The target is the small ribosomal subunit protein uS15 from Mesoplasma florum.

Target sequence: MISKTRKAEIIKEFGGSEANTGLAEVQIALLTEDIANMTEHLKEHKKDVPTRRTLLKKVAQRRHLLDFLIKKDVNRYKEIIAKLGLRK

Starting nanobody sequence, numbered straight through like the target: QVQLQESGGGLVQAGGSLRLSCAKSGRTFLPLRMGWFRQAPGKEREFVAAIRLSSGSTNYADSVKGRFTILRDKGMNTAYLQMNSLEPEDTAVYYCAASLPGARSEGEYNFWGQGTQVTVSS

Predicted complex (target, then binder):
């Protein structure tokens, strides 16, 4: 669960409110933050099946967006994975 | 590449206070977690404190609880370490570190500073 303040920080950092074409990076960043938060939550709440299902769904959603970026603009893909630390 | 640089270290008498700051350069990340580590001569690097920037949640080594406070720097998306009631045993090189939200393990820190010396005299 991303606070209002943190969500605004992510949107400002990864997309601004520029043109409708720049939102993939923002969505990927928000998903990555959600995934990280749910992963941390599940370490302390191992029996929370609904959260685990949501985590898996968001991981798949992020993958689809990343695949979209690879096809559209590999440089945007390279930038977002570096900024988020998604591939070492 | 993101670079981290510590500042605020120095010589202080026992019982004194210091505030360490972490500056970042580059516009390529919004860290999920900031941490402080320290290494005394002849010892392994050890964890001191961490803050999760998304929630403000903090964690401390037992040896510093109640004396050290990690604080978020909202303007820089980094962290400060306020160190109070310093003891000679706190003498070490202190490092800031940052973890990106895409890191595969919770304890993984992607970027490290060069370190700043803190010396506490008796």
């Amino acid at each position: 669960m991303i606070s209002k303040t943190r969500k605004a920080e992510i949107i400002k950092e990864f997309g601004g409110s520029e043109a409708n074409t720049g939102l993939a990076e923002v969505q990927i960043a928000l998903l990555t933050e959600d995934i990280a938060n749910m992963t941390e939550h599940l370490k302390e709440h191992k029996k929370d099946v609904p959260t685990r299902r949501t985590l898996l769904k968001k991981v798949a959603q992020r993958r689809h967006l990343l695949d979209f970026l690879i096809k559209k603009d590999v440089n945007r893909y390279k930038e977002i994975i570096a900024k988020l630390g998604l591939r070492k | 590449q993101v670079q981290l640089q510590e500042s605020g270290g120095g010589l202080v008498q026992a019982g004194g206070s210091l505030r360490l700051s972490c500056a970042k350069s580059g516009r390529t990340f919004l860290p999920l977690r900031m941490g402080w580590f320290r290494q005394a001569p002849g010892k392994e690097r050890e964890f001191v404190a961490a803050i999760r920037l998304s929630s403000g949640s903090t964690n401390y080594a037992d040896s510093v609880k109640g004396r050290f406070t990690i604080l978020r720097d909202k303007g820089m998306n980094t962290a400060y370490l306020q160190m109070n009631s310093l003891e000679p045993e706190d003498t070490a090189v202190y490092y800031c570190a940052a973890s990106l939200p895409g890191a595969r393990s919770e304890g993984e820190y992607n970027f490290w500073g060069q370190g700043t010396q803190v010396t506490v005299s008796s």

Every structure and every binding effect described here is computed, not measured, and could be wrong.

Problem: Is predicted binding to the target worse or better with T28I/L53I/P101E, one swap in each of the nanobody's three binding loops (CDR1, CDR2 and CDR3)?

Solution: Worse. In the parent sequence, the binder's P101 packs against the target's T32, while T28 and L53 only graze K83 and R6. With the swaps, the model finds no placement it trusts. P101E puts a charge where a compact nonpolar side chain sat, which may be part of the trouble, but the three swaps can't be separated. The parent sequence stays.

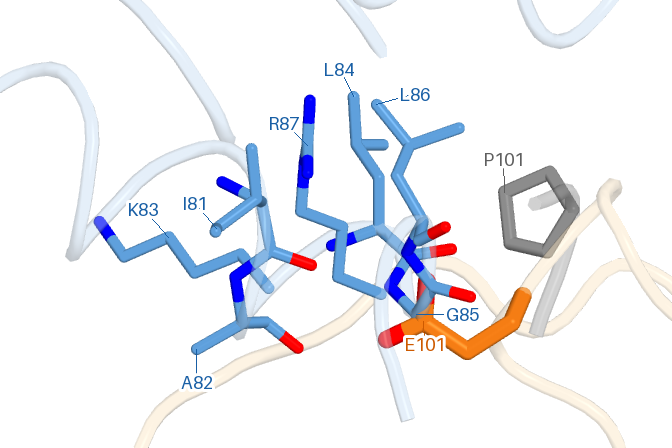
P101E laid onto the earlier design's pose, with the old side chain in gray, the new one in orange and target residues I81 to R87 in blue. Each close-up shows one of several predicted models, with close polar atoms joined by dashes; the discussion ignores those that don't recur across predictions.

Problem: Does L30T/E106S, one swap in CDR1 and one in CDR3, reduce the binder's predicted affinity for the target?

Solution: Yes, predicted affinity seems to decrease. L30 packs on the target's R6, E9, I10 and F14, so it has greasy neighbors in I10 and F14. Threonine is smaller and more polar, and probably fills that spot less well. E106 sits near the target's E40, and like charges repel, yet removing the charge doesn't rescue this design. The pose becomes uncertain, and the parent sequence is kept.

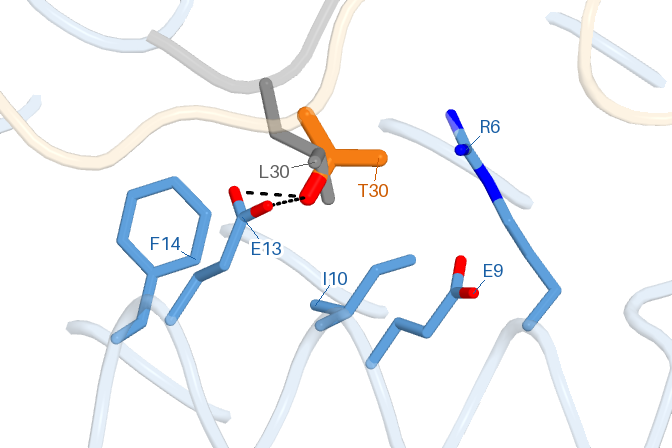
L30T in CDR1, with target residues R6, E9, I10, E13 and F14.

Problem: Would L53G/L100V/G102S, which touches CDR2 once and CDR3 twice, help or hurt the predicted interaction with the target?

Solution: Hurt. L100 packs on the target's L84 and G85, and G102 pairs backbone to backbone with L84. L53 makes only light contact with R6. Valine is still nonpolar but smaller than leucine, so lost packing at 100 is one possible reason. The variant's own contacts can't be read with any confidence, and the parent sequence doesn't change.

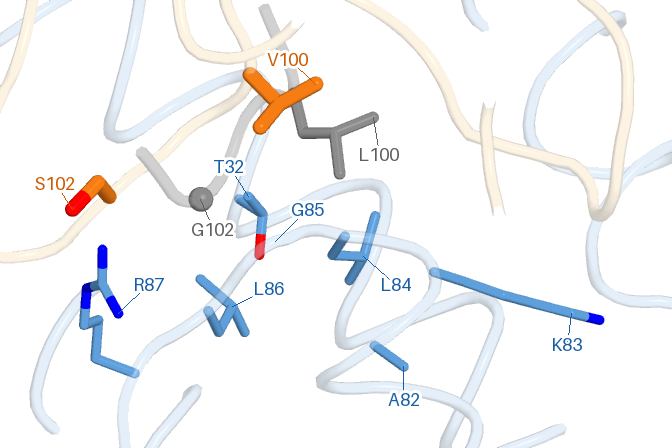
L100V and G102S in CDR3, with target residues T32, A82 to L86 and R87.

Problem: Is predicted binding to the target worse or better with L32V/S57R/L100G, one swap per loop?

Solution: Worse. L100G removes the whole side chain that packs on the target's L84 and G85, a likely cost. L32 lightly touches R6, E33, A36 and N37, and valine offers less surface there. S57 has no steady contact to lose. Once more the model has no dependable pose, so the blame can't be divided, and none of the three swaps is carried forward.

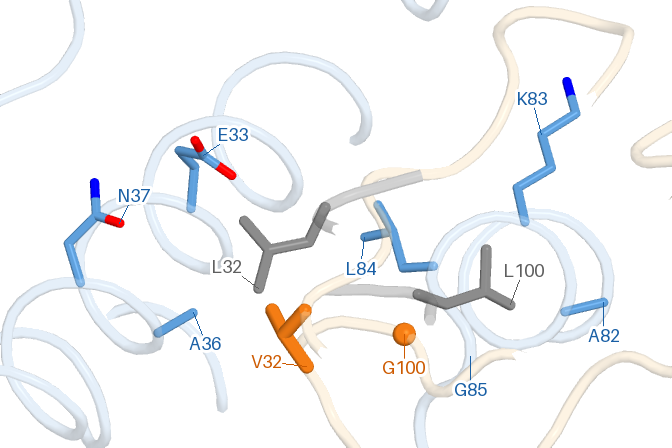
L32V and L100G, with target residues E33, A36, N37 and A82 to G85.

Problem: Does T28V/L100N, a CDR1 swap with a CDR3 swap, reduce the binder's predicted affinity for the target?

Solution: Yes, predicted affinity seems to decrease. T28 has only a passing contact with the target's K83, so position 100 looks like the more exposed risk. Asparagine is polar, and probably a poorer partner for L84 than leucine is. The binding pose is again unreliable, and the parent sequence still holds.

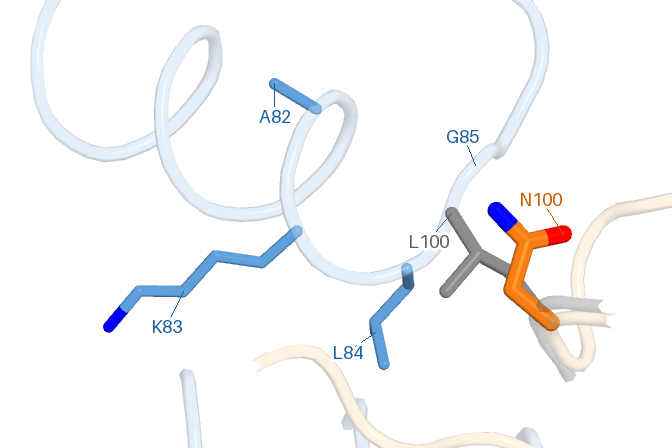
L100N in CDR3, with target residues A82, K83, L84 and G85.

Problem: Would S57R/L100P, a CDR2 swap with a CDR3 swap, help or hurt the predicted interaction with the target?

Solution: Help, and by a large margin. P100 keeps the packing on the target's L84 and G85 that L100 had. R57 has no steady contact, just like S57 before it. The gains appear in CDR1: R27 now hydrogen-bonds to K12's backbone, packs on E13, and uses its own backbone to bond to K83. L30 gives up its packing on R6. Proline is nonpolar and rigid, so it may steady the loop, but the contacts don't prove that or separate the two swaps. Both R57 and P100 enter the new parent sequence.

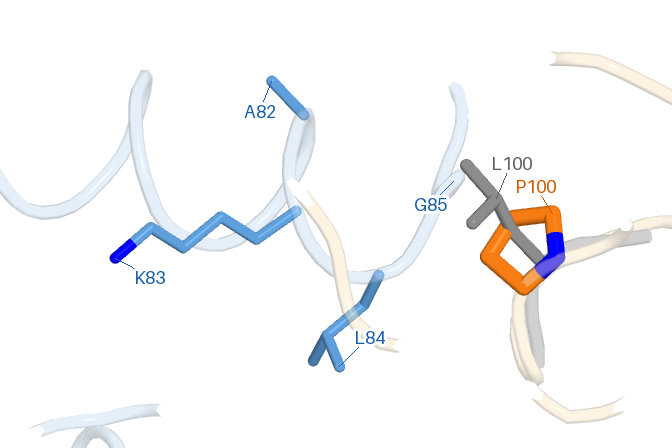
L100P in CDR3, with target residues A82, K83, L84 and G85.

Problem: Is predicted binding to the target worse or better with P100Y/G102Q/A103Y, three swaps close together in CDR3?

Solution: Much worse. This stretch lies along the target's L84 and G85: P100 packs on both, G102 pairs with L84 through the backbone, and A103 brushes past them. All three replacements are bulkier, so crowding is a reasonable guess. No trustworthy pose remains to test it, and the parent sequence keeps P100, G102 and A103.

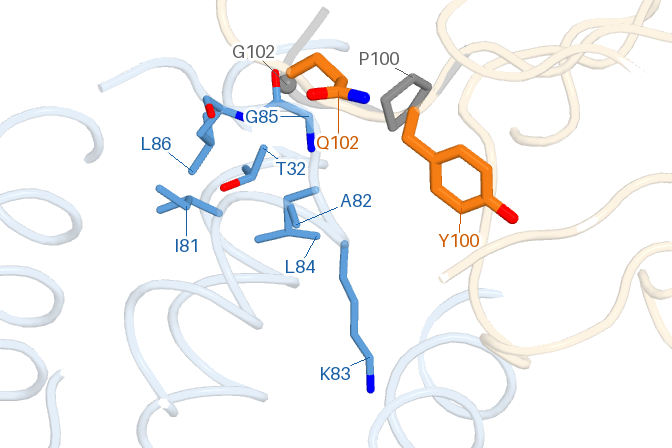
P100Y and G102Q laid onto the earlier design's pose, with target residues T32 and I81 to L86.

Problem: Does T28S/E106P, in CDR1 and CDR3, reduce the binder's predicted affinity for the target?

Solution: Yes, predicted affinity seems to drop sharply. That is hard to explain from the contacts. T28 only skims the target's E13 and K83, and serine is a close relative of threonine. E106P even removes a negative charge near the target's E40. The model loses its confident pose all the same, and the parent sequence remains.

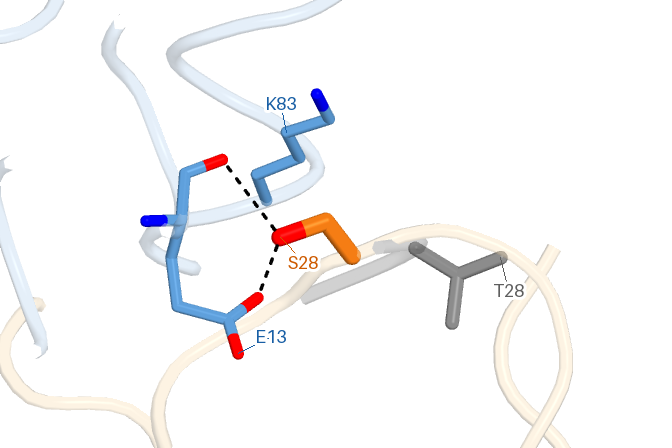
T28S in CDR1, with target residues E13 and K83.

Problem: Would L32I/P100H, in CDR1 and CDR3, help or hurt the predicted interaction with the target?

Solution: Hurt, severely. L32 makes light contact with the target's R6, E33 and A36, and isoleucine is a mild change in size and polarity. P100H is the bigger departure: it puts a polar ring in place of the compact proline that packs on L84 and G85, which may suit them less. The design has no settled pose, and neither swap is kept.

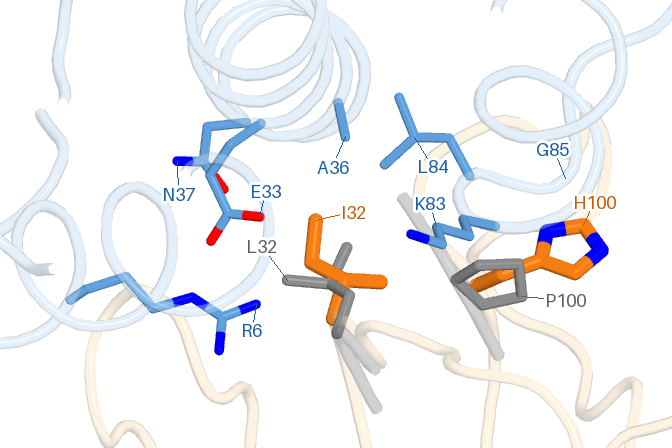
L32I and P100H, with target residues R6, E33, A36, N37 and K83 to G85.

Problem: Is predicted binding to the target worse or better with R33A/E106P, in CDR1 and CDR3?

Solution: Much worse. R33 has no steady contact with the target, and E106's most notable feature is its unhelpful closeness to E40, another acid. Nothing at the interface explains the size of the drop. R33 may matter within the nanobody itself, but that is only a guess. The parent sequence stands.

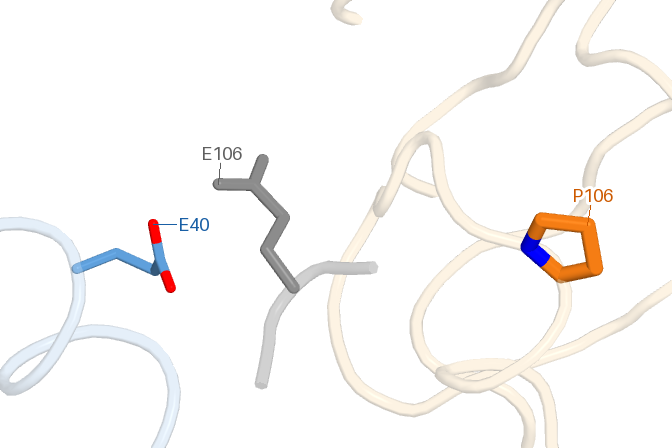
E106P laid onto the earlier design's pose, with target residue E40.

Problem: Does S54Y/P101A, in CDR2 and CDR3, reduce the binder's predicted affinity for the target?

Solution: Yes, predicted affinity seems to fall a long way. S54 is a small residue resting lightly against the target's R6, E33 and N37, and tyrosine is far larger, so it may not fit. P101A also trims a side chain that packs on T32. The pose is lost, the two effects can't be split, and S54 and P101 stay.

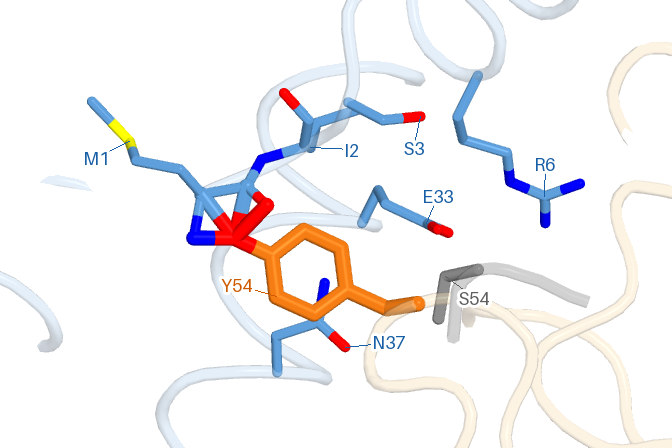
S54Y in CDR2, with target residues M1, I2, S3, R6, E33 and N37.

Problem: Would F29E/L30Y/P101V, two neighbors in CDR1 and one residue in CDR3, help or hurt the predicted interaction with the target?

Solution: Hurt, badly. All three residues are in use: F29 packs on the target's K83, L30 on I10, E13, F14 and L84, and P101 on T32. L30 also pairs with K83 backbone to backbone. L30Y puts a larger, more polar side chain in a mostly greasy spot, a plausible cost. F29E could in principle attract K83, but no such benefit shows. The parent sequence is unchanged.

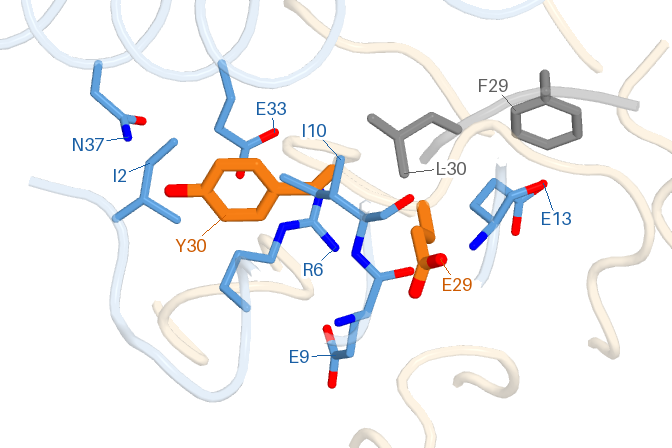
F29E and L30Y laid onto the earlier design's pose, with target residues I2, R6, E9, I10, E13, E33 and N37.

Problem: Is predicted binding to the target worse or better with P31D/P100S/F111S, one swap in CDR1 and two in CDR3?

Solution: Much worse. P31 hydrogen-bonds to the target's R6 through its backbone, P100 packs on L84 and G85, and F111 just reaches A82. P100S swaps a nonpolar side chain for a small polar one, probably weakening the packing. With three changes and no reliable pose, the share of each is unknown. The parent sequence carries on.

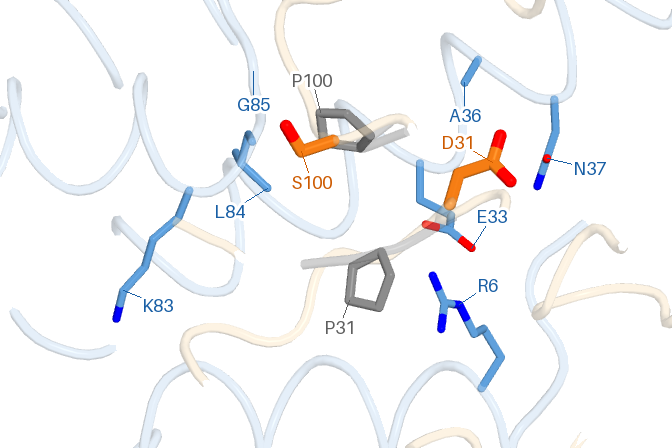
P31D and P100S laid onto the earlier design's pose, with target residues R6, E33, A36, N37 and K83 to G85.

Problem: Does L32Y/E106P/G107D, one swap in CDR1 and two in CDR3, reduce the binder's predicted affinity for the target?

Solution: No, predicted affinity seems to increase. L32 only grazed the target, whereas Y32 packs on E33, A36 and E40 and hydrogen-bonds to N37, both side chain and backbone. Tyrosine brings size and a polar group together, which likely suits this mixed surface. P106 removes the like charge near E40 and lightly touches K43, while D107 has no steady contact. S54 gains a hydrogen bond to E33, but R52 loses one to N37, and R72 comes near the like-charged R6. E106P sat in two designs that fell, so its effect here is unclear. All three swaps join the parent sequence.

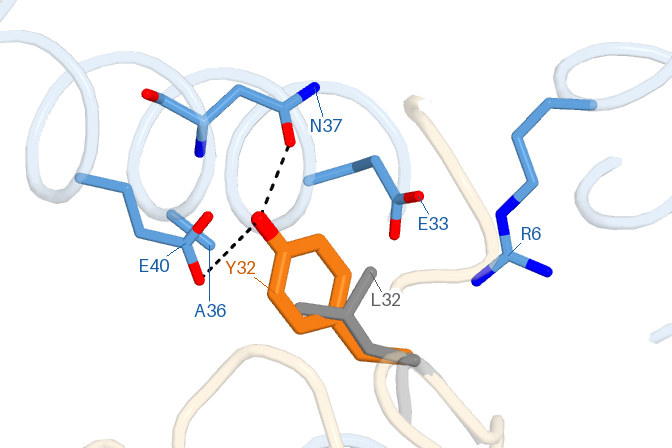
L32Y in CDR1, with target residues R6, E33, A36, N37 and E40.

Problem: Would Y32L/G102A, in CDR1 and CDR3, help or hurt the predicted interaction with the target?

Solution: Hurt, by a wide margin. This time the contacts are readable. L32 falls back to grazing R6, E33 and A36, without tyrosine's hydrogen bonds to N37. A102 keeps the backbone pairing with L84 and even adds packing on G85 and L86. Elsewhere, R52 regains its bond to N37 but stops packing on E40, S54 loses its bond to E33, and R57 loses a salt bridge with E44. Losing tyrosine's contacts is the likelier cause, though G102A isn't cleared. The parent sequence keeps Y32 and G102.

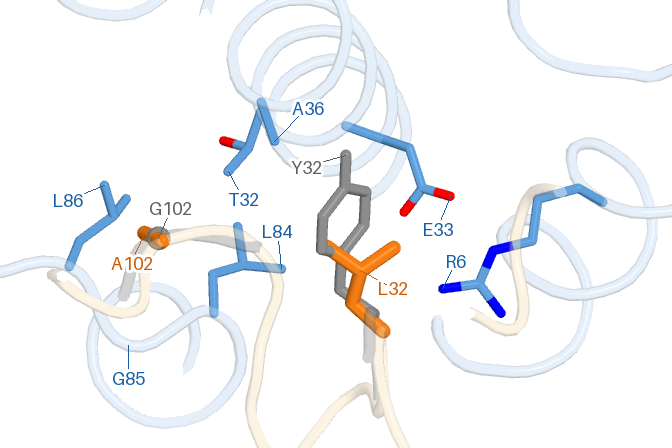
Y32L and G102A, with target residues R6, T32, E33, A36, L84, G85 and L86.

Problem: Is predicted binding to the target worse or better with T28W/F29W/Y32N, all in CDR1?

Solution: Much worse. Y32N keeps a polar group but gives up the aromatic ring and much of the size that packs on E33, A36 and E40. F29W stays aromatic, yet whether it still packs on K83 can't be told, because the pose is no longer dependable. T28W adds bulk at a residue that only brushes A82 and K83. The parent sequence holds.

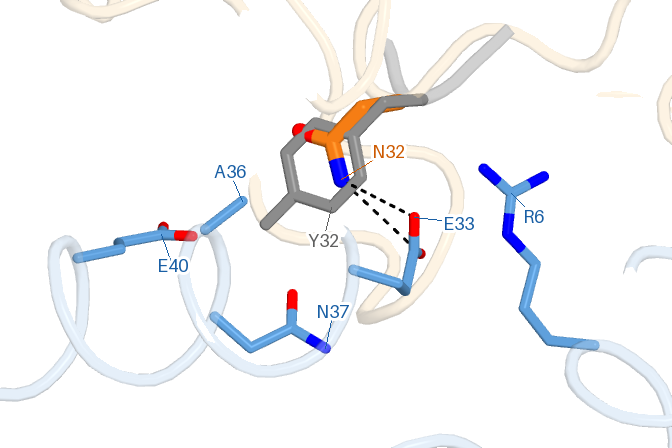
Y32N in CDR1, with target residues R6, E33, A36, N37 and E40.

Problem: Does Y32P/P106V, in CDR1 and CDR3, reduce the binder's predicted affinity for the target?

Solution: Yes, predicted affinity seems to decrease greatly. Proline can't replace tyrosine's side-chain hydrogen bonds to N37, and it is much smaller. P106 has only a faint contact with K43, so the loss at 32 probably weighs more, although the swaps were made together and the pose is uncertain.

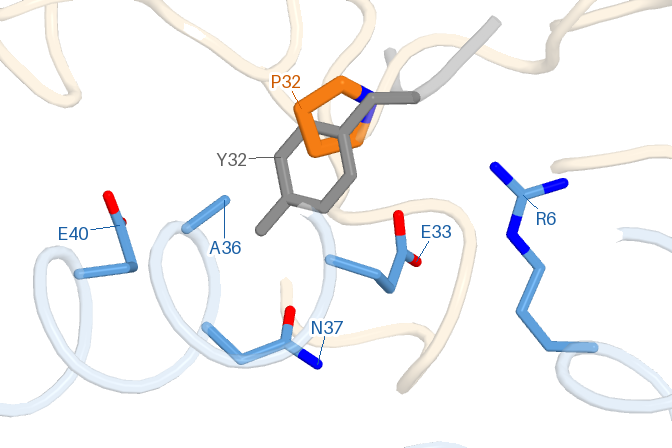
Y32P in CDR1, with target residues R6, E33, A36, N37 and E40.

The best design overall, predicted to bind far better than the start, carries L32Y, S57R, L100P, E106P and G107D: QVQLQESGGGLVQAGGSLRLSCAKSGRTFLPYRMGWFRQAPGKEREFVAAIRLSSGRTNYADSVKGRFTILRDKGMNTAYLQMNSLEPEDTAVYYCAASPPGARSPDEYNFWGQGTQVTVSS

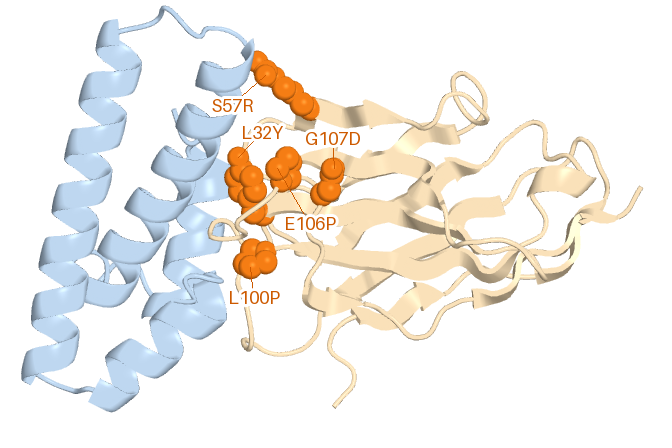
The whole final complex, with the target in pale blue, the binder in pale orange and the side chains that differ from the start as orange spheres.

What does this target want from a binder? The predictions favor a CDR1 that is mostly nonpolar, with one well-placed tyrosine. L30 suits the greasy patch around I10, F14 and L84, F29 packs on K83, and Y32 both packs and hydrogen-bonds around E33, N37 and E40. Every other residue tried at 32 (V, I, N, P, or a return to L) sits in a design that ranks lower, though always with other swaps alongside.

In CDR3, they favor compact prolines at 100 and 101, against L84, G85 and T32, and a small residue at 102, where the backbone pairs with L84. At 100, the polar, bulky or missing side chains tried all appear in losing designs, and so does valine. At 101, so do glutamate, alanine and valine.

The target's acidic residues call for positive charge: in the final model, K24, R52, R57 and R72 form salt bridges with E13, E40, E44 and E9. S54 looks best left small and able to hydrogen-bond to E33 and N37.

The things to avoid are acids facing E40, bulk crowded against L84 and G85, and polar swaps in the greasy patch. Position 106 stays open, since proline there appears in both falling and rising designs. Because most swaps were tested in groups, these are leanings, not rules.